Scientist: An arginine on a target loop sits in the middle of this site, facing a helix of an 83-residue minibinder. The target is a NusG-like N-terminal domain-containing protein from Bacillota.

Target: MNNEHWYVLLTIRSKEEEVCKYLNENDGIYAFSPKMEFYHRVSKQIQQRSLFGGYVFVVSKLSQVEVDAIFKKFPLQSVFIHELKYEEEVSALTDEEIRILNMLLDDEKVLRMSYGELVNNKIHVTQGPLKNMDDYIVKYDKHNRLATLNLSFLNQIWKVGVTIPE

Starting binder: MDKERLIELLVRLYNDVMEFYEDYEDDLTPEERREFKRLLREILDAIDSVKKGQDVAEGMRELEEFRKEYQRLVEKVLERLRQ

In silico complex, binder last:
């Protein structure tokens, strides 16, 4: 079936790309940290930041034992790495969680800004990756243009960019 | 609770604090910015201490103290901005 595995590392927020750069030097490894578009209030521009701060996903056909050997060789002492494992040594992500990520992220692993409107005091998304996901939105931070989703994923709450144009 | 889980919880807290700081940095007073930077530094120090063999029970106590301080700082900032 699908013989690629997804492994999960936790590092300090802002060090995700440094971790990915090192890991991607290894043959058979694809490491990335999902990004999202958000509204940066000071510059009044859409910018990118980590979708899940500190999280790095490693996609590989290598087994858990083989990737662990690579992770133990990590040479950067200034960069902390901690692998997340389930108690039973099972993949940290289910097939369903991987499918949701792939549905929402574009080819550059970015969750692009969604656009919507208020309908009866609820967000209705009209454009963007969150289209047809209105029922998952439980909170909207107008100040930062961030929607909170009722999607649990690695014990992380999703905060994603949603803009209501004036 | 084991060492690996404690480290995970401390790193998650650090990342949460940093995210709030980044989101609200321009809304913070200079004193508030110093308070957040101190908390961030203290959490990093605690992570390092646990990695170097600090007693897990003591690390858990520090984690709870950091959580309380984070809550206090966030409530202080958001209450001020609401006015």
């Amino acid at each position: 079936m699908n013989n690629e595995h997804w492994y999960v590392l936790l590092t300090i927020r802002s060090k995700e790309e440094e971790v990915c750069k090192y890991l991607n030097e290894n043959d058979g490894i694809y490491a990335f940290s999902p990004k999202m578009e958000f509204y940066h209030r000071v510059s009044k521009q859409i910018q990118q930041r980590s979708l899940f701060g500190g999280y790095v996903f490693v996609v590989s056909k290598l087994s858990q034992v083989e990737v662990d050997a690579i992770f133990k060789k990590f040479p950067l002492q200034s960069v902390f790495i901690h692998e997340l494992k389930y108690e039973e040594e099972v993949s940290a992500l289910t097939d369903e969680e991987i499918r949701i990520l792939n549905m929402l992220l574009d080819d550059e692993k970015v969750l692009r800004m969604s656009y919507g409107e208020l309908v009866n005091n609820k967000i209705h998304v009209t454009q963007g990756p969150l289209k047809n996901m209105d029922d998952y939105i439980v909170k909207y931070d107008k100040h930062n243009r961030l929607a909170t989703l009722n999607l649990s994923f690695l014990n992380q709450i999703w905060k994603v960019g949603v803009t209501i144009p004036e | 609770m084991d060492k690996e889980r404690l480290i995970e919880l401390l790193v998650r807290l650090y990342n949460d604090v940093m995210e709030f700081y980044e989101d609200y940095e321009d809304d913070l007073t200079p004193e508030e910015r110093r308070e957040f930077k101190r908390l961030l530094r203290e959490i990093l120090d605690a992570i390092d201490s646990v990695k170097k063999g600090q007693d897990v029970a003591e690390g858990m106590r520090e984690l709870e103290e950091f959580r309380k301080e984070y809550q206090r700082l966030v409530e202080k900032v958001l209450e001020r901005l609401r006015q």

How do they meet?

Colleague: That arginine is Arg13. The binder's first helix runs past it, from the target's Leu10, Ile12, Phe80 and His82 toward its Arg41 and Arg49, with the second helix alongside. Every structure here, and every gain or loss, is a computed estimate rather than a measurement.

Scientist: Take binder swaps E19V and E22L. Both glutamates contact the target's Arg13, Glu22 through a salt bridge, and Glu19 also pairs with its Arg49. What would you anticipate?

Colleague: A large predicted decline, with no reliable docking arrangement. Replacing both acids with hydrophobic groups probably leaves those arginines poorly partnered. The starting design remains the parent, the best so far, on which new swaps are made.

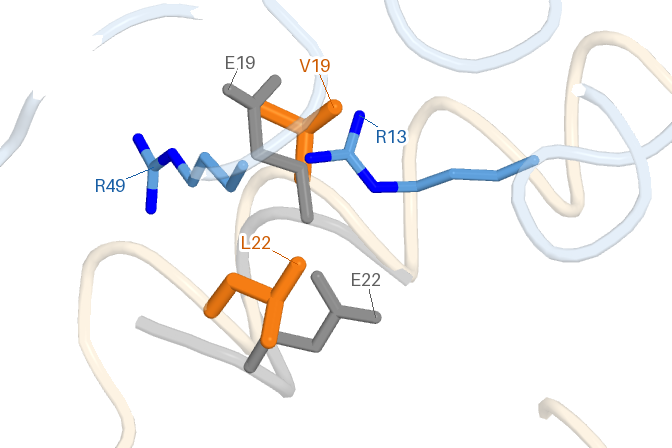
E19V and E22L by Arg13 and Arg49, with old side chains gray, new ones orange and target residues blue. In every panel, a dashed line is a polar contact in that particular model; the description keeps to bonds found in a majority of the models.

Scientist: Try E19G, at that same glutamate, with Y24W. Tyr24 grazes the target's Asp141 and Asn144. Which way does affinity move?

Colleague: Upward, in the prediction, so this becomes the parent. Trp24 rests against the target's His143, while Gly19 hardly reaches Arg13. The broader ring may help, though neither swap is isolated. Evidently the salt bridge from position 19 is dispensable here.

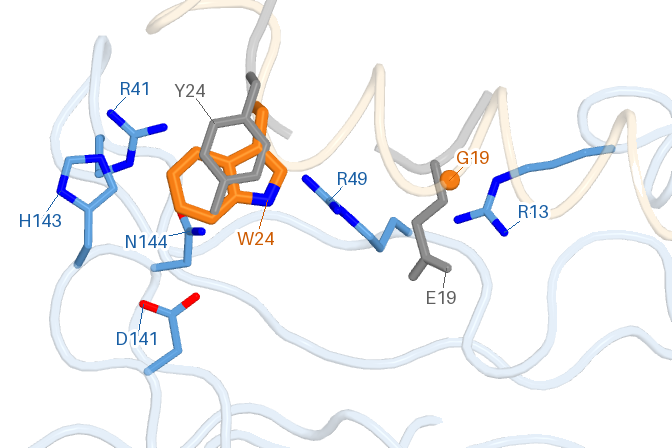
Y24W and E19G near the target's Arg13, Arg49 and His143.

Scientist: What is the net effect of Y14H and L40E? Tyr14 lies against the target's Ile12, and Leu40 has no lasting target contact.

Colleague: A predicted gain, and both swaps carry forward. His14 only brushes the target's Ile12 and Arg13, Glu40 makes no lasting contact, and binder Met18 leaves Arg13. The contacts don't explain this improvement.

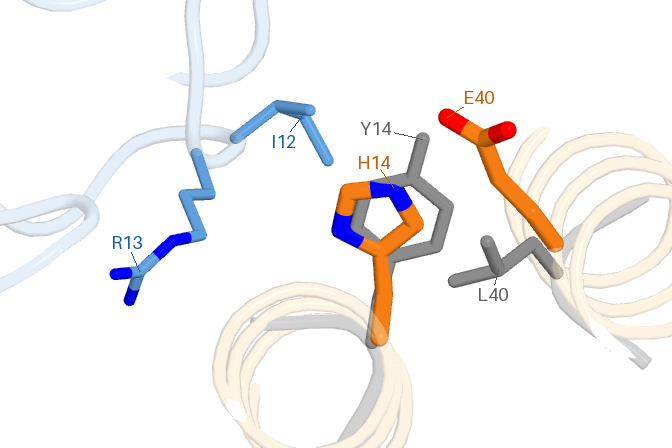
Y14H and L40E with the target's Ile12 and Arg13.

Scientist: What would you expect from E8K and L44D? Glu8 hydrogen-bonds to the target's His82, and Leu44 leans on its Ile12.

Colleague: A steep predicted decline. Lys8 keeps touching His82 and pairs with the target's Glu89, but the hydrogen bond goes, as does binder Arg12's bond to target Tyr55. Asp44 loses Ile12, plausibly because a short, charged side chain suits that hydrophobic surface poorly.

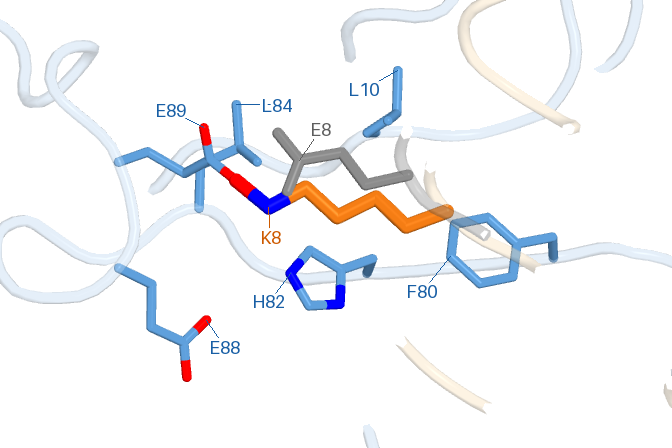
E8K near the target's His82 and Glu89.

Scientist: Where do N15L and D26W take affinity? Asn15 hydrogen-bonds to the target backbone at Thr11 and Arg13, and Asp26 touches its Val42.

Colleague: Far downward, as modelled. Trp26 keeps Val42 and bonds to the target's His40, while Leu15 lies against its Arg13, Gly54 and Tyr55. Leucine's side chain cannot hydrogen-bond, so the added packing probably fails to replace asparagine's hold on the loop.

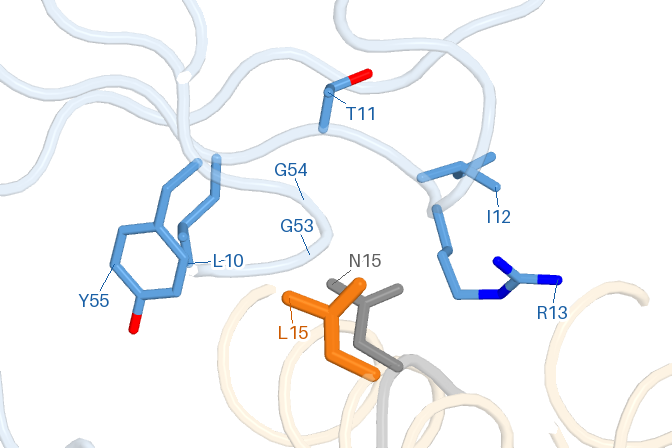
N15L beside the target's Thr11, Arg13, Gly54 and Tyr55.

Scientist: What do E22Q and D23N amount to? Glu22 forms a salt bridge with the target's Arg13, and Asp23 with its Arg49 and Lys159.

Colleague: A net loss in predicted binding. The amides still hydrogen-bond, Gln22 to Arg13 and Asn23 to Arg49, but the salt bridges disappear. With the shapes nearly unchanged, this suggests charge matters at one or both positions.

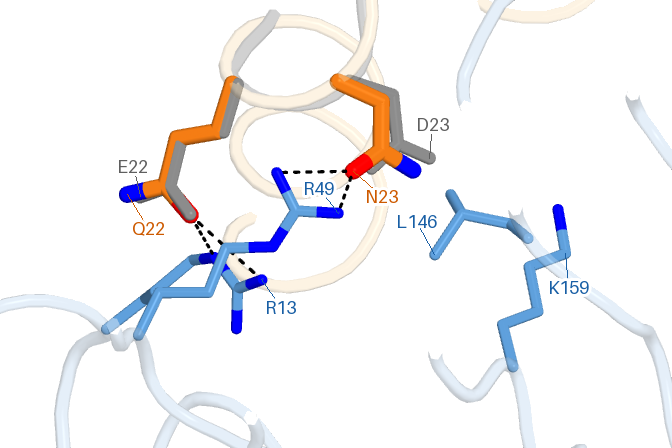
D23N and E22Q by the target's Arg13, Arg49 and Lys159.

Scientist: Suppose N15L comes with L44F, changing the asparagine bonded to the target loop and the leucine on target Ile12. What happens?

Colleague: A large decline is predicted. Phe44 keeps Ile12, but Leu15 touches only the target's Tyr55, and binder Val11 slips off Ile12. The missing backbone bonds are again a likely cause, though phenylalanine may contribute.

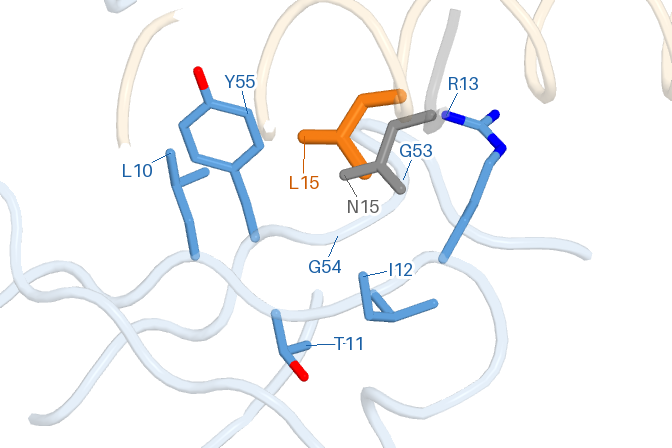
N15L with the target's Thr11, Arg13 and Tyr55.

Scientist: Which direction for V11W and I47L? Val11 nestles among the target's Leu10, Ile12 and Phe80, while Ile47 skims Ile12.

Colleague: Sharply downward in the model, which finds no dependable placement for the binder. Tryptophan may be too bulky for the space valine fills, but there are no contacts to confirm that.

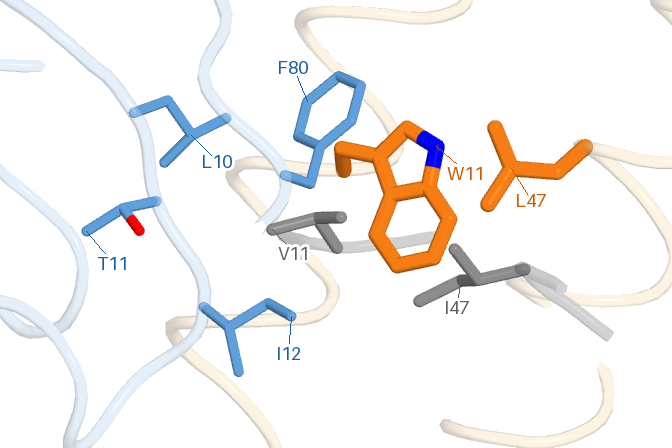
V11W and I47L near the target's Leu10, Ile12 and Phe80.

Scientist: And the net effect of E8W and D27Y? Glu8 bonds to the target's His82; Asp27 pairs with its Arg41 and bonds to His143.

Colleague: A predicted loss. Trp8 spreads over the target's Leu10, His82 and Leu84, and Tyr27 touches Arg41 and still bonds to His143. The extra surface apparently doesn't repay losing Glu8's hydrogen bond and Asp27's salt bridge, even though binder Asp26 now pairs with Arg41.

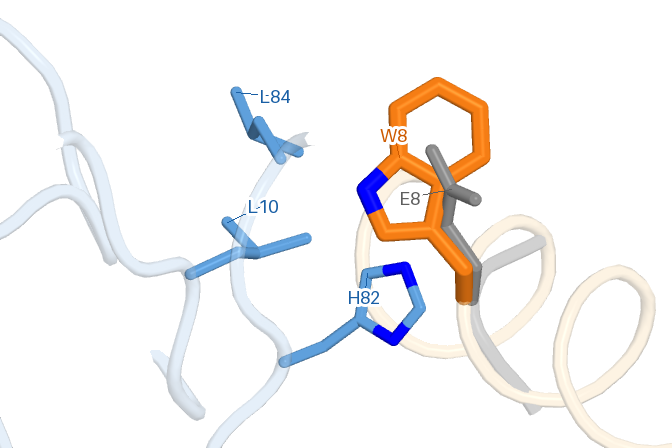
E8W beside the target's Leu10, His82 and Leu84.

Scientist: What would you anticipate from D26Q and K51R? Asp26 rests on the target's Val42, and Lys51 just reaches its Leu76.

Colleague: A predicted improvement, giving a new parent. Gln26 lies along the target's His40, Arg41 and Val42, bonding to the backbone of the last two. Arg51 bonds to its Gln77 backbone and rests against Phe80. Both swaps seem to put polar groups within reach of exposed backbone.

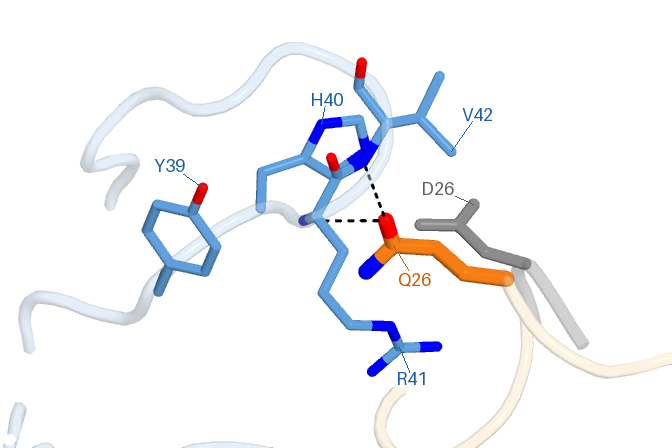
D26Q alongside the target's His40, Arg41 and Val42.

Scientist: How does affinity move if Q26N and R51K replace those two backbone-bonding residues?

Colleague: Downward, by the prediction. Asn26 retains only the target's Val42, and Lys51 scarcely meets its Phe80. Asparagine has glutamine's amide but is one carbon shorter, and lysine lacks arginine's broad hydrogen-bonding tip, which may explain why the backbone bonds vanish.

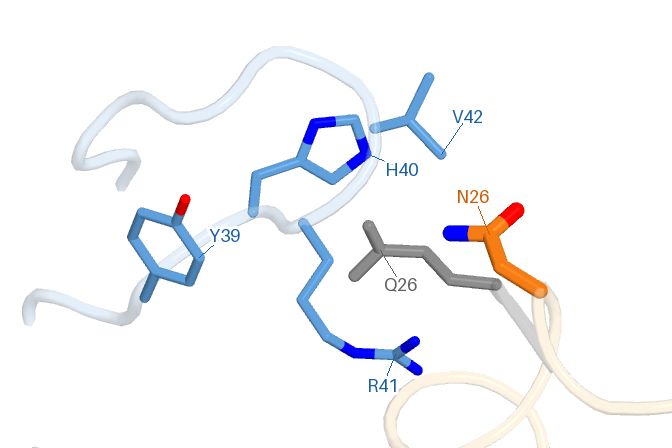
Q26N by the target's His40, Arg41 and Val42.

Scientist: What is the balance for V11A and L44D? Both original residues touch the target's Ile12, and Val11 also meets its Leu10 and Phe80.

Colleague: A heavy predicted loss. Ala11 only grazes Leu10 and Ile12, and Asp44 hardly touches Ile12. Together they probably leave the hydrophobic patch poorly covered.

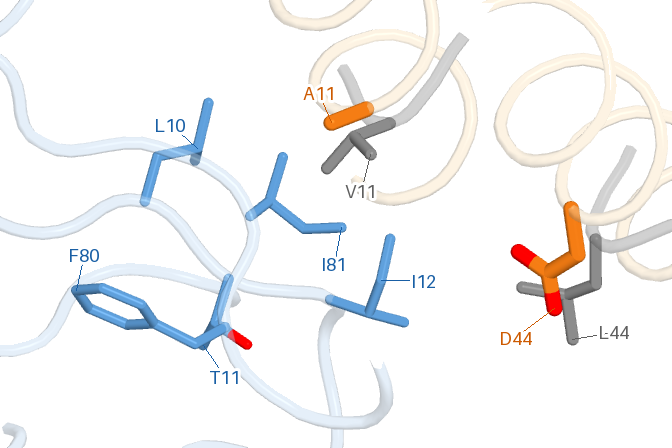
V11A and L44D near the target's Leu10, Ile12 and Phe80.

Scientist: What do you expect of R12Y and E22H? Binder Arg12 touches the target's Leu10 and bonds to Tyr55. Glu22 pairs with target Arg13 and bonds through its own backbone to Arg49.

Colleague: A large predicted decline. Tyr12 keeps only Leu10, His22 keeps only the backbone bond, and binder Glu8 loses the target's His82. Giving up polar links at several points likely accounts for it.

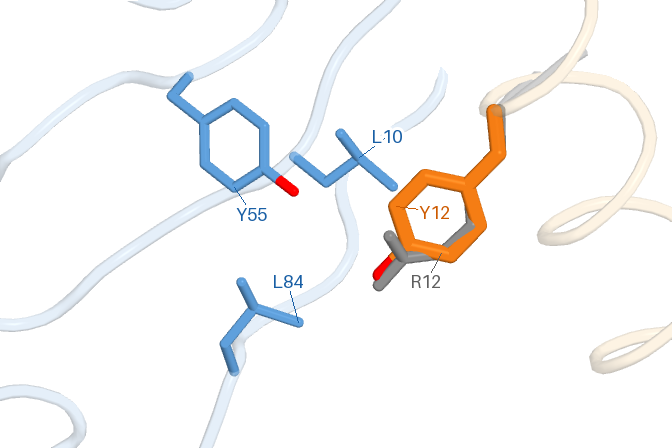
R12Y with the target's Leu10 and Tyr55.

Scientist: Which way with E4D and Q26N? Glu4 brushes the target's His82, and Gln26 bonds to its Arg41 and Val42 backbone.

Colleague: Predicted affinity falls. Asp4 brushes His82 much as before, whereas Asn26 again keeps only Val42. Binder Arg51 also loses its bond to target Gln77. The repeat points to reach at position 26, without isolating it.

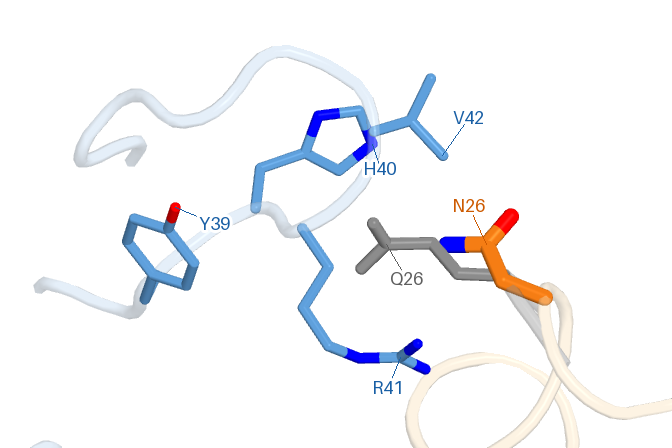
Q26N near the target's Tyr39, His40, Arg41 and Val42.

Scientist: What comes of E8R and D27E overall? Glu8 bonds to the target's His82, and Asp27 engages its Arg41 and His143.

Colleague: A net loss, as computed. Arg8 preserves the His82 bond. Glu27 keeps the Arg41 salt bridge but loses His143, and binder Asp23 parts from target Lys159. The longer acid may fit less well, though reversing the charge at position 8 could also cost something.

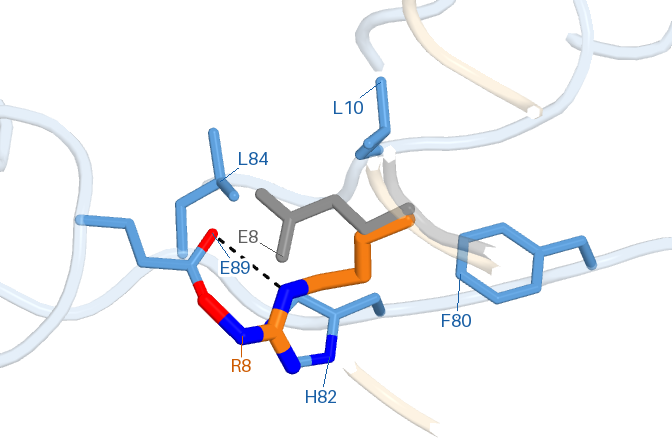
E8R beside the target's His82 and Glu89.

Scientist: What would you anticipate for N15L with E22M? Asn15 bonds to the target's Thr11 and Arg13 backbone, and Glu22 pairs with Arg13.

Colleague: A severe predicted decline, and the binder shifts position. Leu15 meets the target's Tyr55, Leu154 and Gln156, Met22 lies against its Arg49, and the Phe80 and His82 contacts of binder Ile7 and Glu8 go. Those two polar links to Arg13 probably help keep the helix in register.

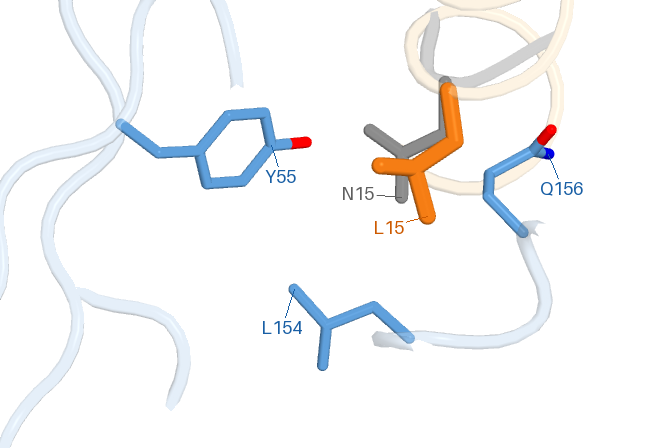
N15L by the target's Tyr55, Leu154 and Gln156, with the old binder overlaid on the new pose.

Scientist: Where does affinity go with E4R and L44A? Glu4 skims the target's His82, and Leu44 sits against its Ile12.

Colleague: Well down, in the prediction. Arg4 touches His82 and bonds to the target's Glu83 backbone, but binder Glu8 loses its His82 bond. Ala44 no longer holds Ile12. The new bond seemingly cannot offset those losses.

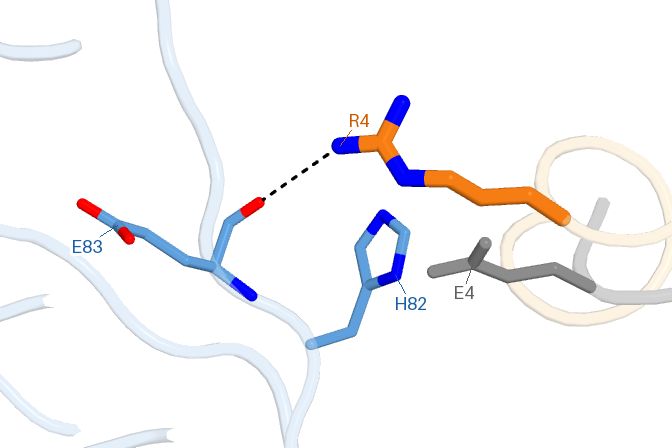
E4R with the target's His82 and Glu83.

Scientist: What is the net effect of H14W and R51W? His14 touches the target's Arg13; Arg51 bonds to its Gln77 backbone and leans on Phe80.

Colleague: A large predicted loss. Trp14 covers the target's Ile12 and Arg13, but binder Leu44 comes off Ile12, perhaps crowded out. Trp51 keeps Phe80 without the backbone bond. Either swap could be responsible.

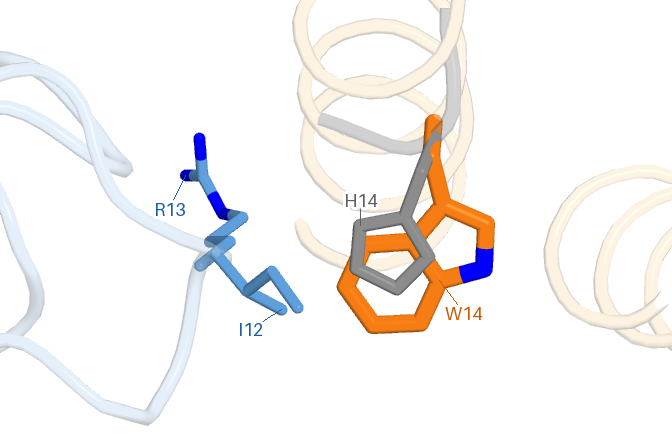
H14W beside the target's Ile12 and Arg13.

Scientist: So which design comes out best?

Colleague: The one carrying Y14H, E19G, Y24W, D26Q, L40E and K51R. Its modelled interface is confident, and it is predicted to bind far better than the start.

Final binder: MDKERLIELLVRLHNDVMGFYEDWEQDLTPEERREFKRLEREILDAIDSVRKGQDVAEGMRELEEFRKEYQRLVEKVLERLRQ

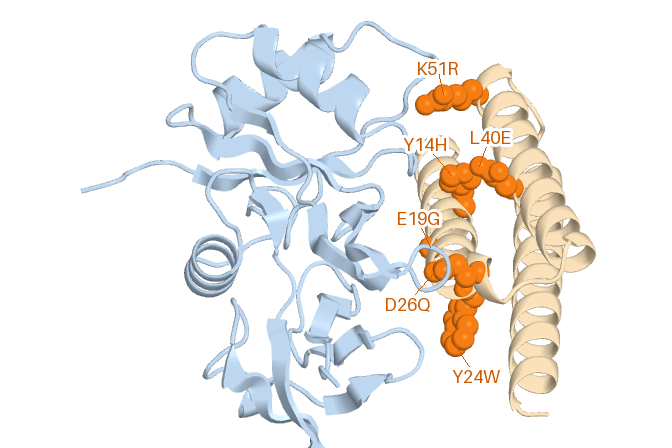
The whole final complex, target pale blue and binder pale orange, with changed side chains as orange spheres.

Scientist: What does this target want from a binder?

Colleague: The predictions favor a snug hydrophobic patch, with binder Ile7, Val11 and Leu44 covering the target's Leu10, Ile12 and Phe80. Beside it, they favor Asn15 bonded to the target's Thr11 and Arg13 backbone, Glu8 to its His82, and Arg12 to its Tyr55.

The basic surface suits acids: binder Glu22 for target Arg13, Asp23 for Arg49 and Lys159, and Asp27 for Arg41 and His143. At the edges, long polar side chains, binder Gln26 and Arg51, reach the target's backbone.

Since the swaps come in pairs, individual credit stays uncertain. Still, the predictions argue against neutralizing those three acids, putting leucine at binder position 15, making 11 much larger or smaller, shrinking 44, shortening Gln26, or trading hydrogen bonds and salt bridges for aromatic bulk.